Researcher: The target is a DUF4316 domain-containing protein, with this sequence: MNQYIFILNEMGERITSIVDNTVTKEQLLTTAKEQWPDAADYIYSENGDNMLDEFMKGKFYVDGKFVEPQAKEPTKAEKIAEIRNYYNGRFETLEQMLLRRRLINGDITDLQDQFKKLNQEMVLKIKAVK

The starting minibinder is: MRIRLYYDRAKGYWRVVAVLPSGIRIVTDFKTFEQARRAFLELAARKGAPDKIPRFDEEREEFVIVVD

The predicted pose of the binder on its target:
């Protein structure tokens, strides 16, 4: 049996925990607040192994209950970031091919055209985000 | 203080552990190595060792950063 303080963010997700059976609850709580003063919540559990198991399943702890994190509709900013991340990987590939062609004085016109088309495609997808 | 990162075979997860000077243990468990490694390095940085390179302890099968 182990006493825990579970340290949570604003969504009720466990970011870390501390464990010690040799100190009081108050000492454990004080330590948690000193070490993670930026945390949103500190949950004490005298027999915390069962709570740990729920956190390991990916559950959040909200209003005294374990809940499945609800699938959220991504924000507009998050949708745009995902689009940029996808295209950045493709841009990196084209940059490597361009470098190799320049090293052998090869024609890069097809690579330049591909850059333009991908950038135009990315801009259109970003503009379409609601 | 020793910050340790290892796989707990009995529980099936990765664990980051450190013992504070008070004797209280910081324990954080993750399903993936990548999550645990990030938390391990972040804890080391929080404790003043952001640039220390982990050492691998072959006997214990764990990564270690020592923070003074």
């Amino acid at each position: 049996m182990n006493q825990y303080i579970f340290i949570l963010n604003e969504m009720g997700e466990r970011i870390t925990s501390i464990v010690d059976n040799t100190v009081t609850k108050e000492q454990l709580l004080t330590t948690a607040k000193e070490q993670w003063p930026d945390a949103a919540d500190y949950i004490y559990s005298e027999n915390g192994d069962n709570m740990l198991d729920e956190f390991m399943k990916g559950k959040f702890y909200v209003d005294g209950k374990f809940v499945e994190p609800q699938a959220k509709e991504p924000t507009k900013a998050e949708k745009i970031a995902e689009i940029r991340n996808y295209y950045n990987g493709r841009f990196e590939t084209l940059e490597q091919m361009l470098l190799r062609r320049r090293l052998i004085n090869g024609d890069i016109t097809d690579l330049q055209d591909q850059f333009k088309k991908l950038n135009q495609e990315m801009v259109l997808k970003i503009k379409a985000v609601k | 203080m020793r910050i340790r990162l290892y796989y707990d075979r009995a529980k099936g997860y990765w664990r980051v552990v450190a013992v504070l000077p008070s004797g209280i243990r910081i324990v954080t468990d993750f399903k993936t190595f990548e999550q645990a490694r990030r938390a391990f390095l972040e804890l080391a940085a929080r404790k003043g060792a952001p640039d220390k390179i982990p050492r691998f302890d072959e006997e214990r099968e764990e990564f270690v950063i020592v923070v003074d």

Modeller: All structures and binding effects here are computed predictions, not experimental measurements.

Researcher: Is binding enhanced by swapping L20K and V27Y into the binder?

Modeller: No, it is predicted to diminish. In the starting design, our baseline, binder Leu20 rests against target Gln35, while binder Val27 pairs its backbone with target Ser17 and touches target Val19. The variant has no reliable placement. Tyrosine may crowd the paired strands, but either swap could be responsible.

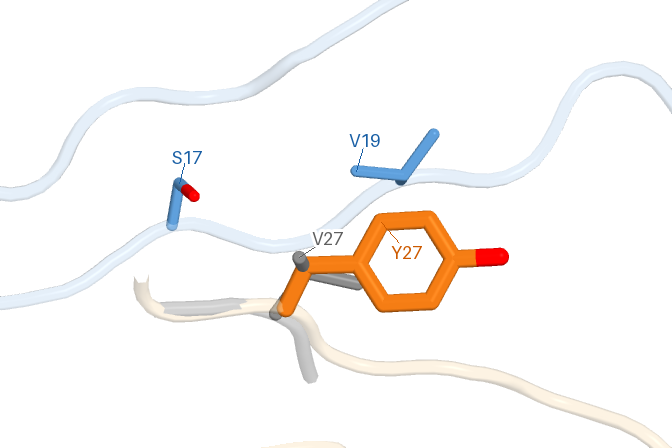
V27Y overlaid on the earlier pose near target Ser17 and Val19, with the old side chain gray, the new one orange and target residues blue. Here and below, any dashes link polar atoms that lie close in one sampled model; the text counts only contacts that most of the models share.

Researcher: Would R15E disrupt binding?

Modeller: No, predicted binding looks undisturbed. Neither arginine nor glutamate at this site on the binder's second strand makes steady contact with the target, which may be why reversing the charge matters little.

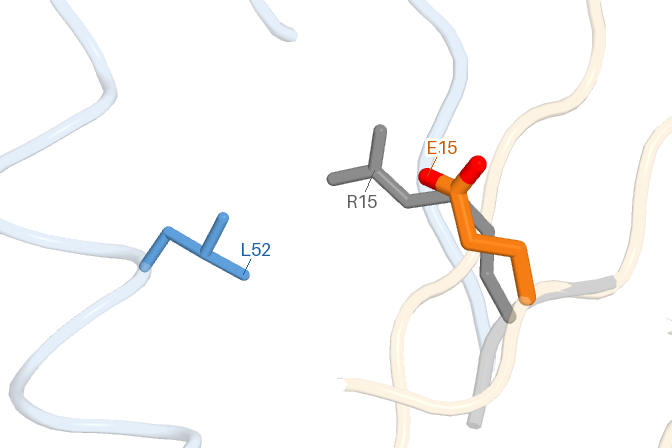
R15E with target Leu52.

Researcher: Do L20R, V27F and R46V together tighten or loosen the complex?

Modeller: They loosen the modelled complex. In the baseline, binder Leu20, Val27 and Arg46 lie against target Gln35, Val19 and Trp36, respectively. With all three altered, the binder's position is uncertain, and no single swap can be blamed.

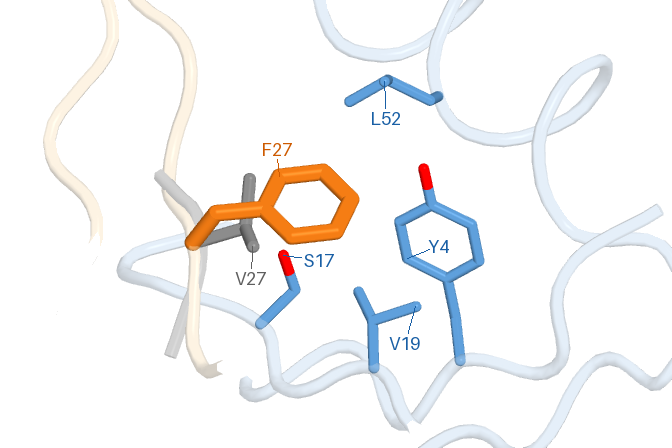
V27F overlaid on the earlier pose, with target Tyr4, Ser17, Val19 and Leu52.

Researcher: I'm tempted to drop the design with Y13H, I24Y and V27I. Would I miss a better binder?

Modeller: No, drop it; predicted binding declines, and no dependable pose emerges. Binder Tyr13 normally touches target Met56, and binder Ile24 nestles among target Ile18, Asp20, Val23, Leu28 and Thr31. Tyrosine may be too large for that pocket, though the other swaps could contribute.

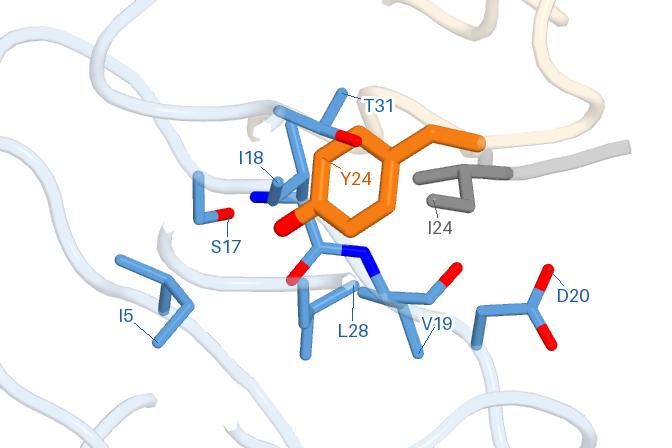
I24Y overlaid on the earlier pose, with target Ile18, Asp20, Leu28 and Thr31.

Researcher: Is binding enhanced by R15A with I24L?

Modeller: No, the model has it diminished, with no settled placement. Since binder position 15 tolerates glutamate, I suspect I24L: leucine branches differently from isoleucine and may fit the pocket less well. This pair doesn't isolate that effect.

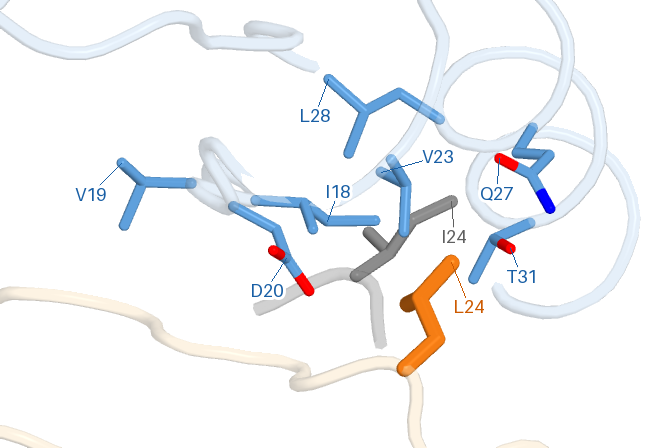
I24L with target Ile18, Asp20, Val23, Leu28 and Thr31.

Researcher: Would R25V disrupt binding?

Modeller: No, it looks undisturbed in the prediction, although the pose shifts. On the binder's third strand, valine keeps arginine's backbone hydrogen bond to target Val19, a bond that needs no particular side chain.

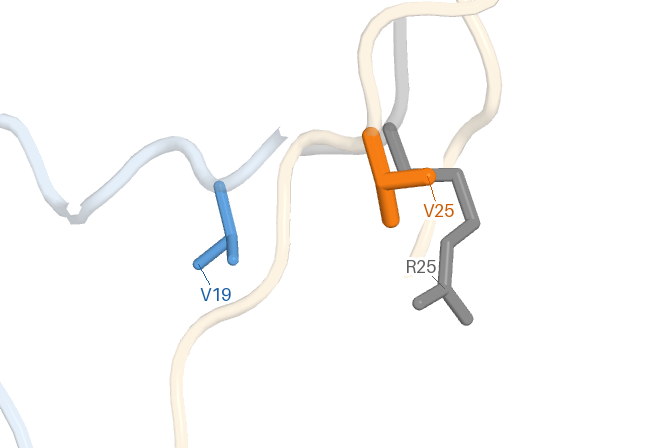
R25V with target Val19, the old binder overlaid on the new pose.

Researcher: Does K47N tighten or loosen the complex?

Modeller: Neither; modelled binding is about the same. From the binder's helix, asparagine hydrogen-bonds to target Gln35 as lysine does. The binder shifts, with its Ile24 trading target Ile18, Asp20 and Leu28 for Gln27, to no net advantage.

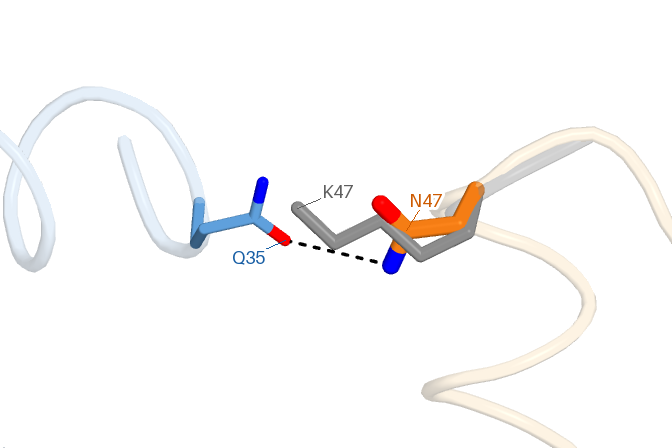
K47N with target Gln35, the old binder overlaid on the new pose.

Researcher: Would dropping K47A mean missing a better binder?

Modeller: No, expected binding declines, and the pose becomes uncertain. Alanine's side chain cannot hydrogen-bond to target Gln35. Lysine and asparagine both do, which suggests that this bond matters.

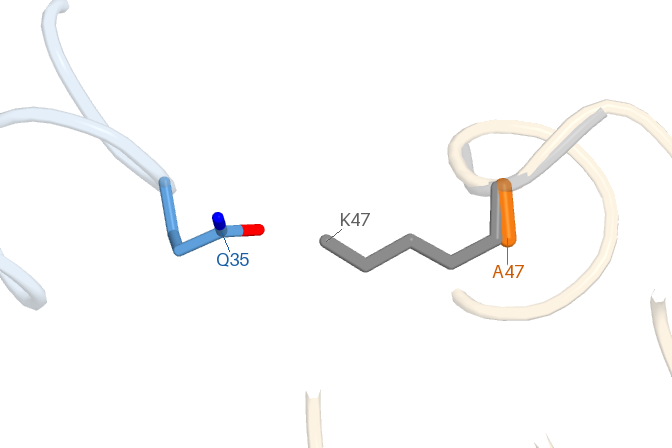
K47A overlaid on the earlier pose, with target Gln35.

Researcher: Is binding enhanced by K31Q?

Modeller: No, it is essentially unaltered in the model. Binder Lys31, in a loop, leans on target Met56, whereas glutamine only grazes it. That contact seems dispensable.

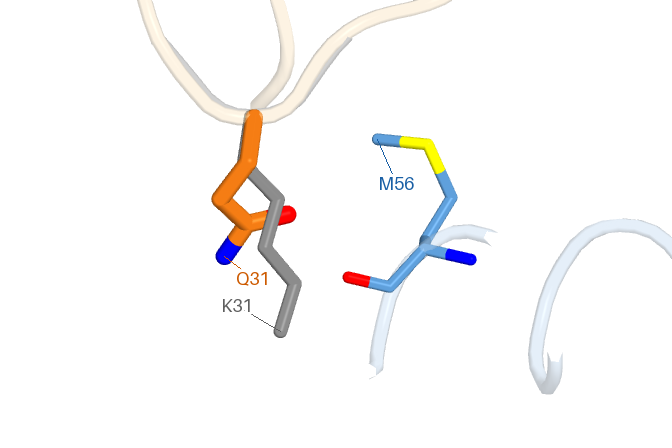
K31Q with target Met56, the old binder overlaid on the new pose.

Researcher: Would I26Y disrupt binding?

Modeller: Yes, disruption is predicted, with no trustworthy pose. Binder Ile26, on the third strand, sits against target Ile18 and Trp36. That hydrophobic patch probably suits a compact side chain better than a large ring with a polar tip.

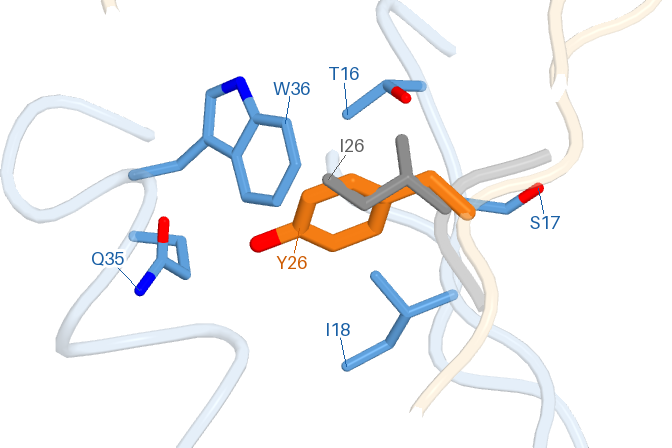
I26Y overlaid on the earlier pose, with target Ile18, Gln35 and Trp36.

Researcher: Do T28S, R46S and K47A tighten or loosen the complex?

Modeller: They loosen the computed complex and leave its arrangement unclear. In the baseline, binder Thr28 hydrogen-bonds to target Thr16, and binder Arg46 and Lys47 meet target Trp36 and Gln35. K47A is harmful alone, so this says little about the serines.

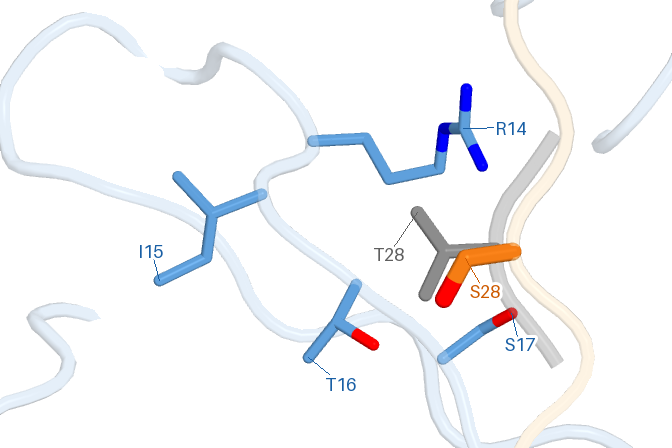
T28S overlaid on the earlier pose, with target Arg14, Ile15, Thr16 and Ser17.

Researcher: If I leave out G23K, do I miss a better binder?

Modeller: No, it is predicted to bind about the same, so the starting design remains the baseline. The pose moves, but lysine, like binder Gly23, only brushes target Asp20, and no salt bridge appears.

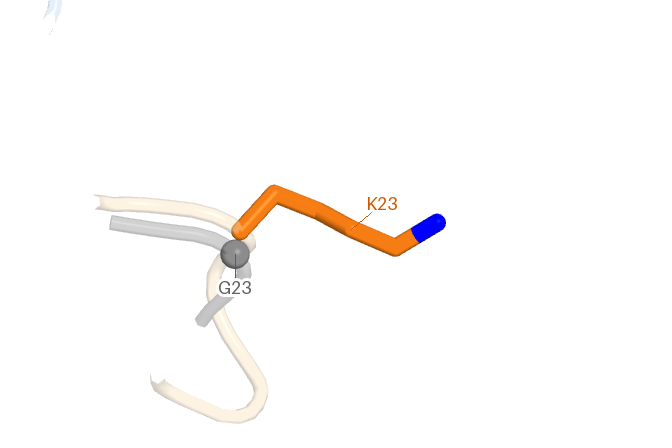
G23K, with the old binder overlaid on the new pose.

Researcher: Is binding enhanced by R46H?

Modeller: Yes, predicted binding is enhanced, and this becomes the baseline. Histidine keeps arginine's packing against target Trp36 and adds hydrogen bonds to that residue and the backbone of target Gln35. Its compact polar ring seems suited to both jobs. The pose also shifts, bringing binder Thr28 against target Arg14.

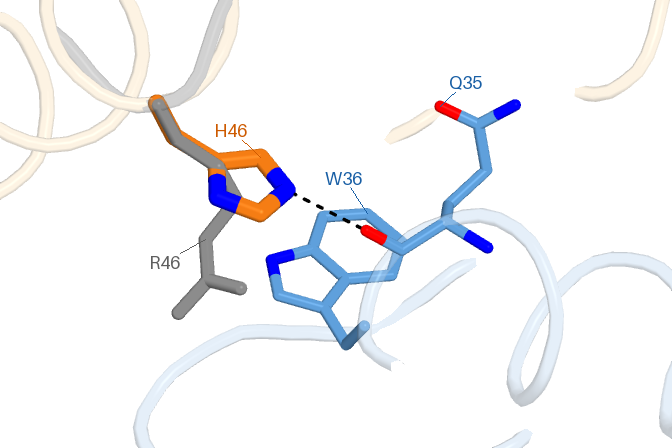
R46H with target Gln35 and Trp36, the old binder overlaid on the new pose.

Researcher: Would adding R25T disrupt binding?

Modeller: No, modelled binding looks undisturbed. The backbone bond to target Val19 persists, as with valine, although binder Thr28 loses a hydrogen bond to the backbone of target Ser17. The baseline keeps Arg25.

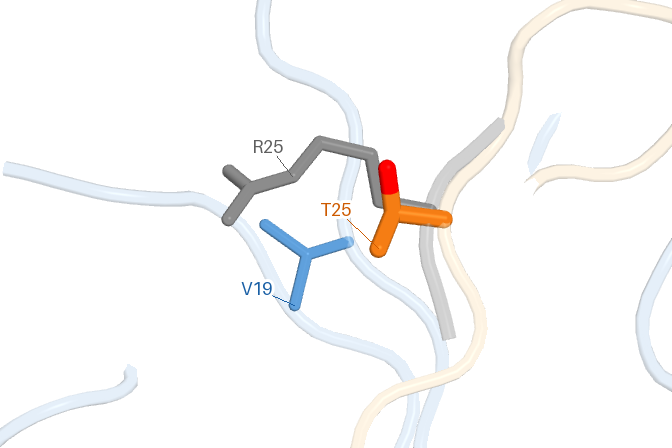
R25T with target Val19.

Researcher: Does T28Y tighten or loosen the complex?

Modeller: It loosens the modelled complex, leaving no convincing pose. Binder Thr28 fits against target Arg14 and Thr16, hydrogen-bonding to the latter and to the backbone of target Ser17. Tyrosine also has a hydroxyl, but probably holds it too far out, on a ring too bulky for this spot.

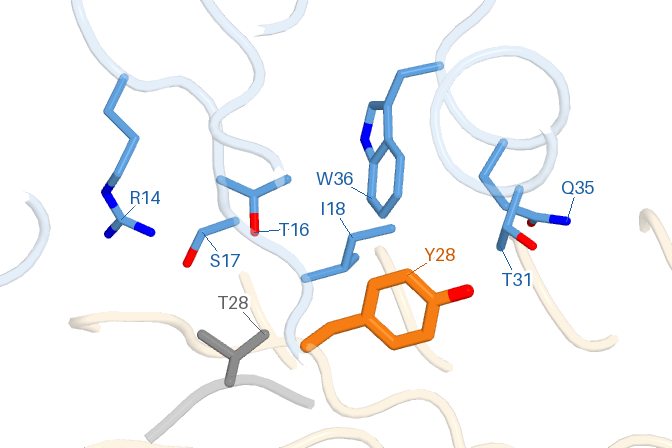
T28Y with target Arg14, Thr16, Ser17 and Trp36.

Researcher: I'm tempted to drop F30R. Would that mean missing a better binder?

Modeller: Yes, keep it; it is predicted to bind far better and joins R46H in the baseline. Binder Phe30 scarcely reaches target Arg14 and Met56, whereas arginine hydrogen-bonds to the backbone of target Ile15, despite the like charge of target Arg14 nearby. Binder Val27 gains a backbone hydrogen bond to target Thr16, and binder Leu43 meets target Trp36. These gains apparently outweigh the repulsion and the losses, which include binder His46's hydrogen bond to target Trp36.

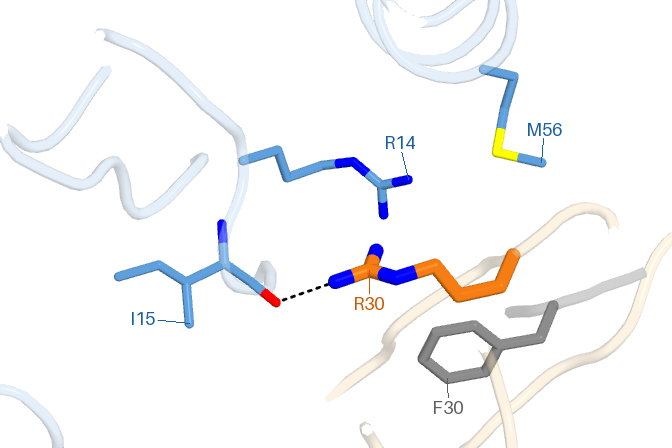
F30R with target Arg14, Ile15 and Met56.

Researcher: Is binding enhanced by H46N with E58W?

Modeller: Yes, it is enhanced in the prediction, and both swaps enter the baseline. Asparagine gives up histidine's contacts with target Gln35 and Trp36. In a binder loop where Glu58 has no steady partner, tryptophan lies against target Gln96, Met97 and Arg100. The pose shifts, and binder Tyr7 reaches target Tyr86 and Arg90. The broad ring's added packing plausibly drives the gain, but neither swap appears alone.

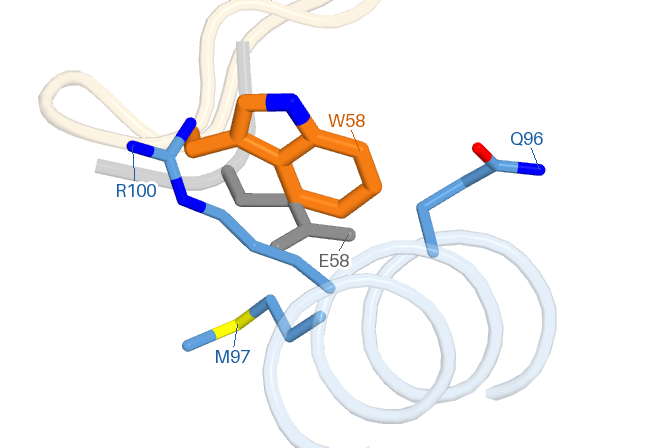
E58W with target Gln96, Met97 and Arg100, the old binder overlaid on the new pose.

Researcher: Would T28S, D29E and N46H disrupt binding?

Modeller: No, they enhance predicted binding, and all three carry forward. Binder Glu29 keeps aspartate's salt bridge to target Arg14 and its contact with target Met56. Perhaps through its extra length, it also hydrogen-bonds to target Tyr4 and touches target Leu52. Binder Ser28 retains the hydrogen bond to target Thr16 without threonine's packing, and binder His46 regains target Gln35 and Trp36. The pose shifts again, and binder Tyr7 loses its new contacts. The credit belongs to the combination.

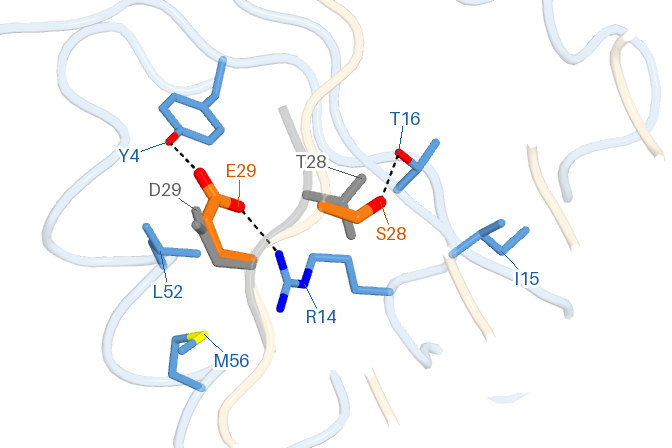
D29E and T28S with target Tyr4, Arg14, Thr16, Leu52 and Met56, the old binder overlaid on the new pose.

Researcher: Does F56N tighten or loosen the complex?

Modeller: It loosens the modelled complex, so the baseline stands. The pose shifts, but neither residue at this site on the binder's fourth strand steadily touches the target, so the contacts don't explain the loss.

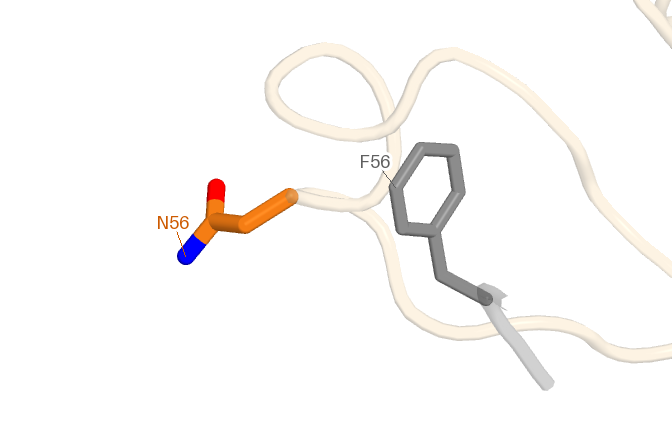
F56N, with the old binder overlaid on the new pose.

Researcher: Which design is best overall?

Modeller: The one carrying T28S, D29E, F30R, R46H and E58W, predicted to bind far better than the start, with a confidently modelled interface: MRIRLYYDRAKGYWRVVAVLPSGIRIVSERKTFEQARRAFLELAAHKGAPDKIPRFDWEREEFVIVVD

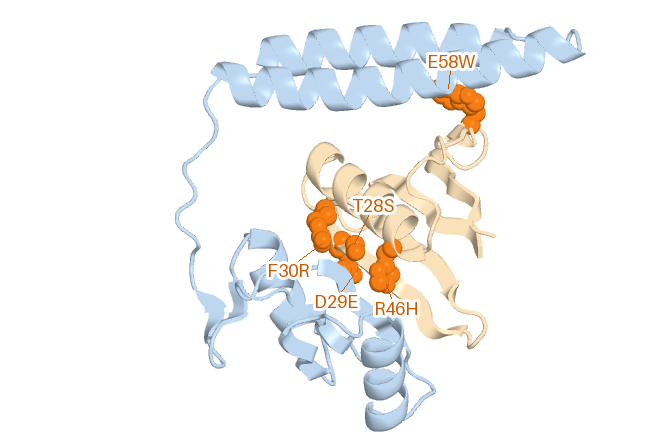
The whole final complex, with the target pale blue, the binder pale orange and side chains that differ from the start as orange spheres.

Researcher: What does this target want from a binder?

Modeller: The predictions favor a strand that pairs with target Val19 and Ser17 through the backbone of binder positions 25 and 27. Along it, they favor compact hydrophobic residues, namely isoleucine at 24 and 26 and valine at 27, then a small hydroxyl side chain at 28. Glutamate at 29 reaches target Tyr4 and Arg14, and arginine at 30 bonds to the backbone of target Ile15.

On the binder's helix, Leu43, His46 and a hydrogen-bonding side chain at 47 suit the patch formed by target Gln35 and Trp36. Binder Tyr13 and Leu20 add packing, as does Trp58, though its partner varies with the pose and is target Leu111 in the best design.

Binder positions 15, 23, 25 and 31 tolerate the single swaps seen here. The predictions argue against tyrosine at 26 or 28, alanine at 47 and asparagine at 56. Aromatic rings at 24 or 27, leucine at 24 and positive charge at 20 also look risky, although that evidence comes only from combined swaps.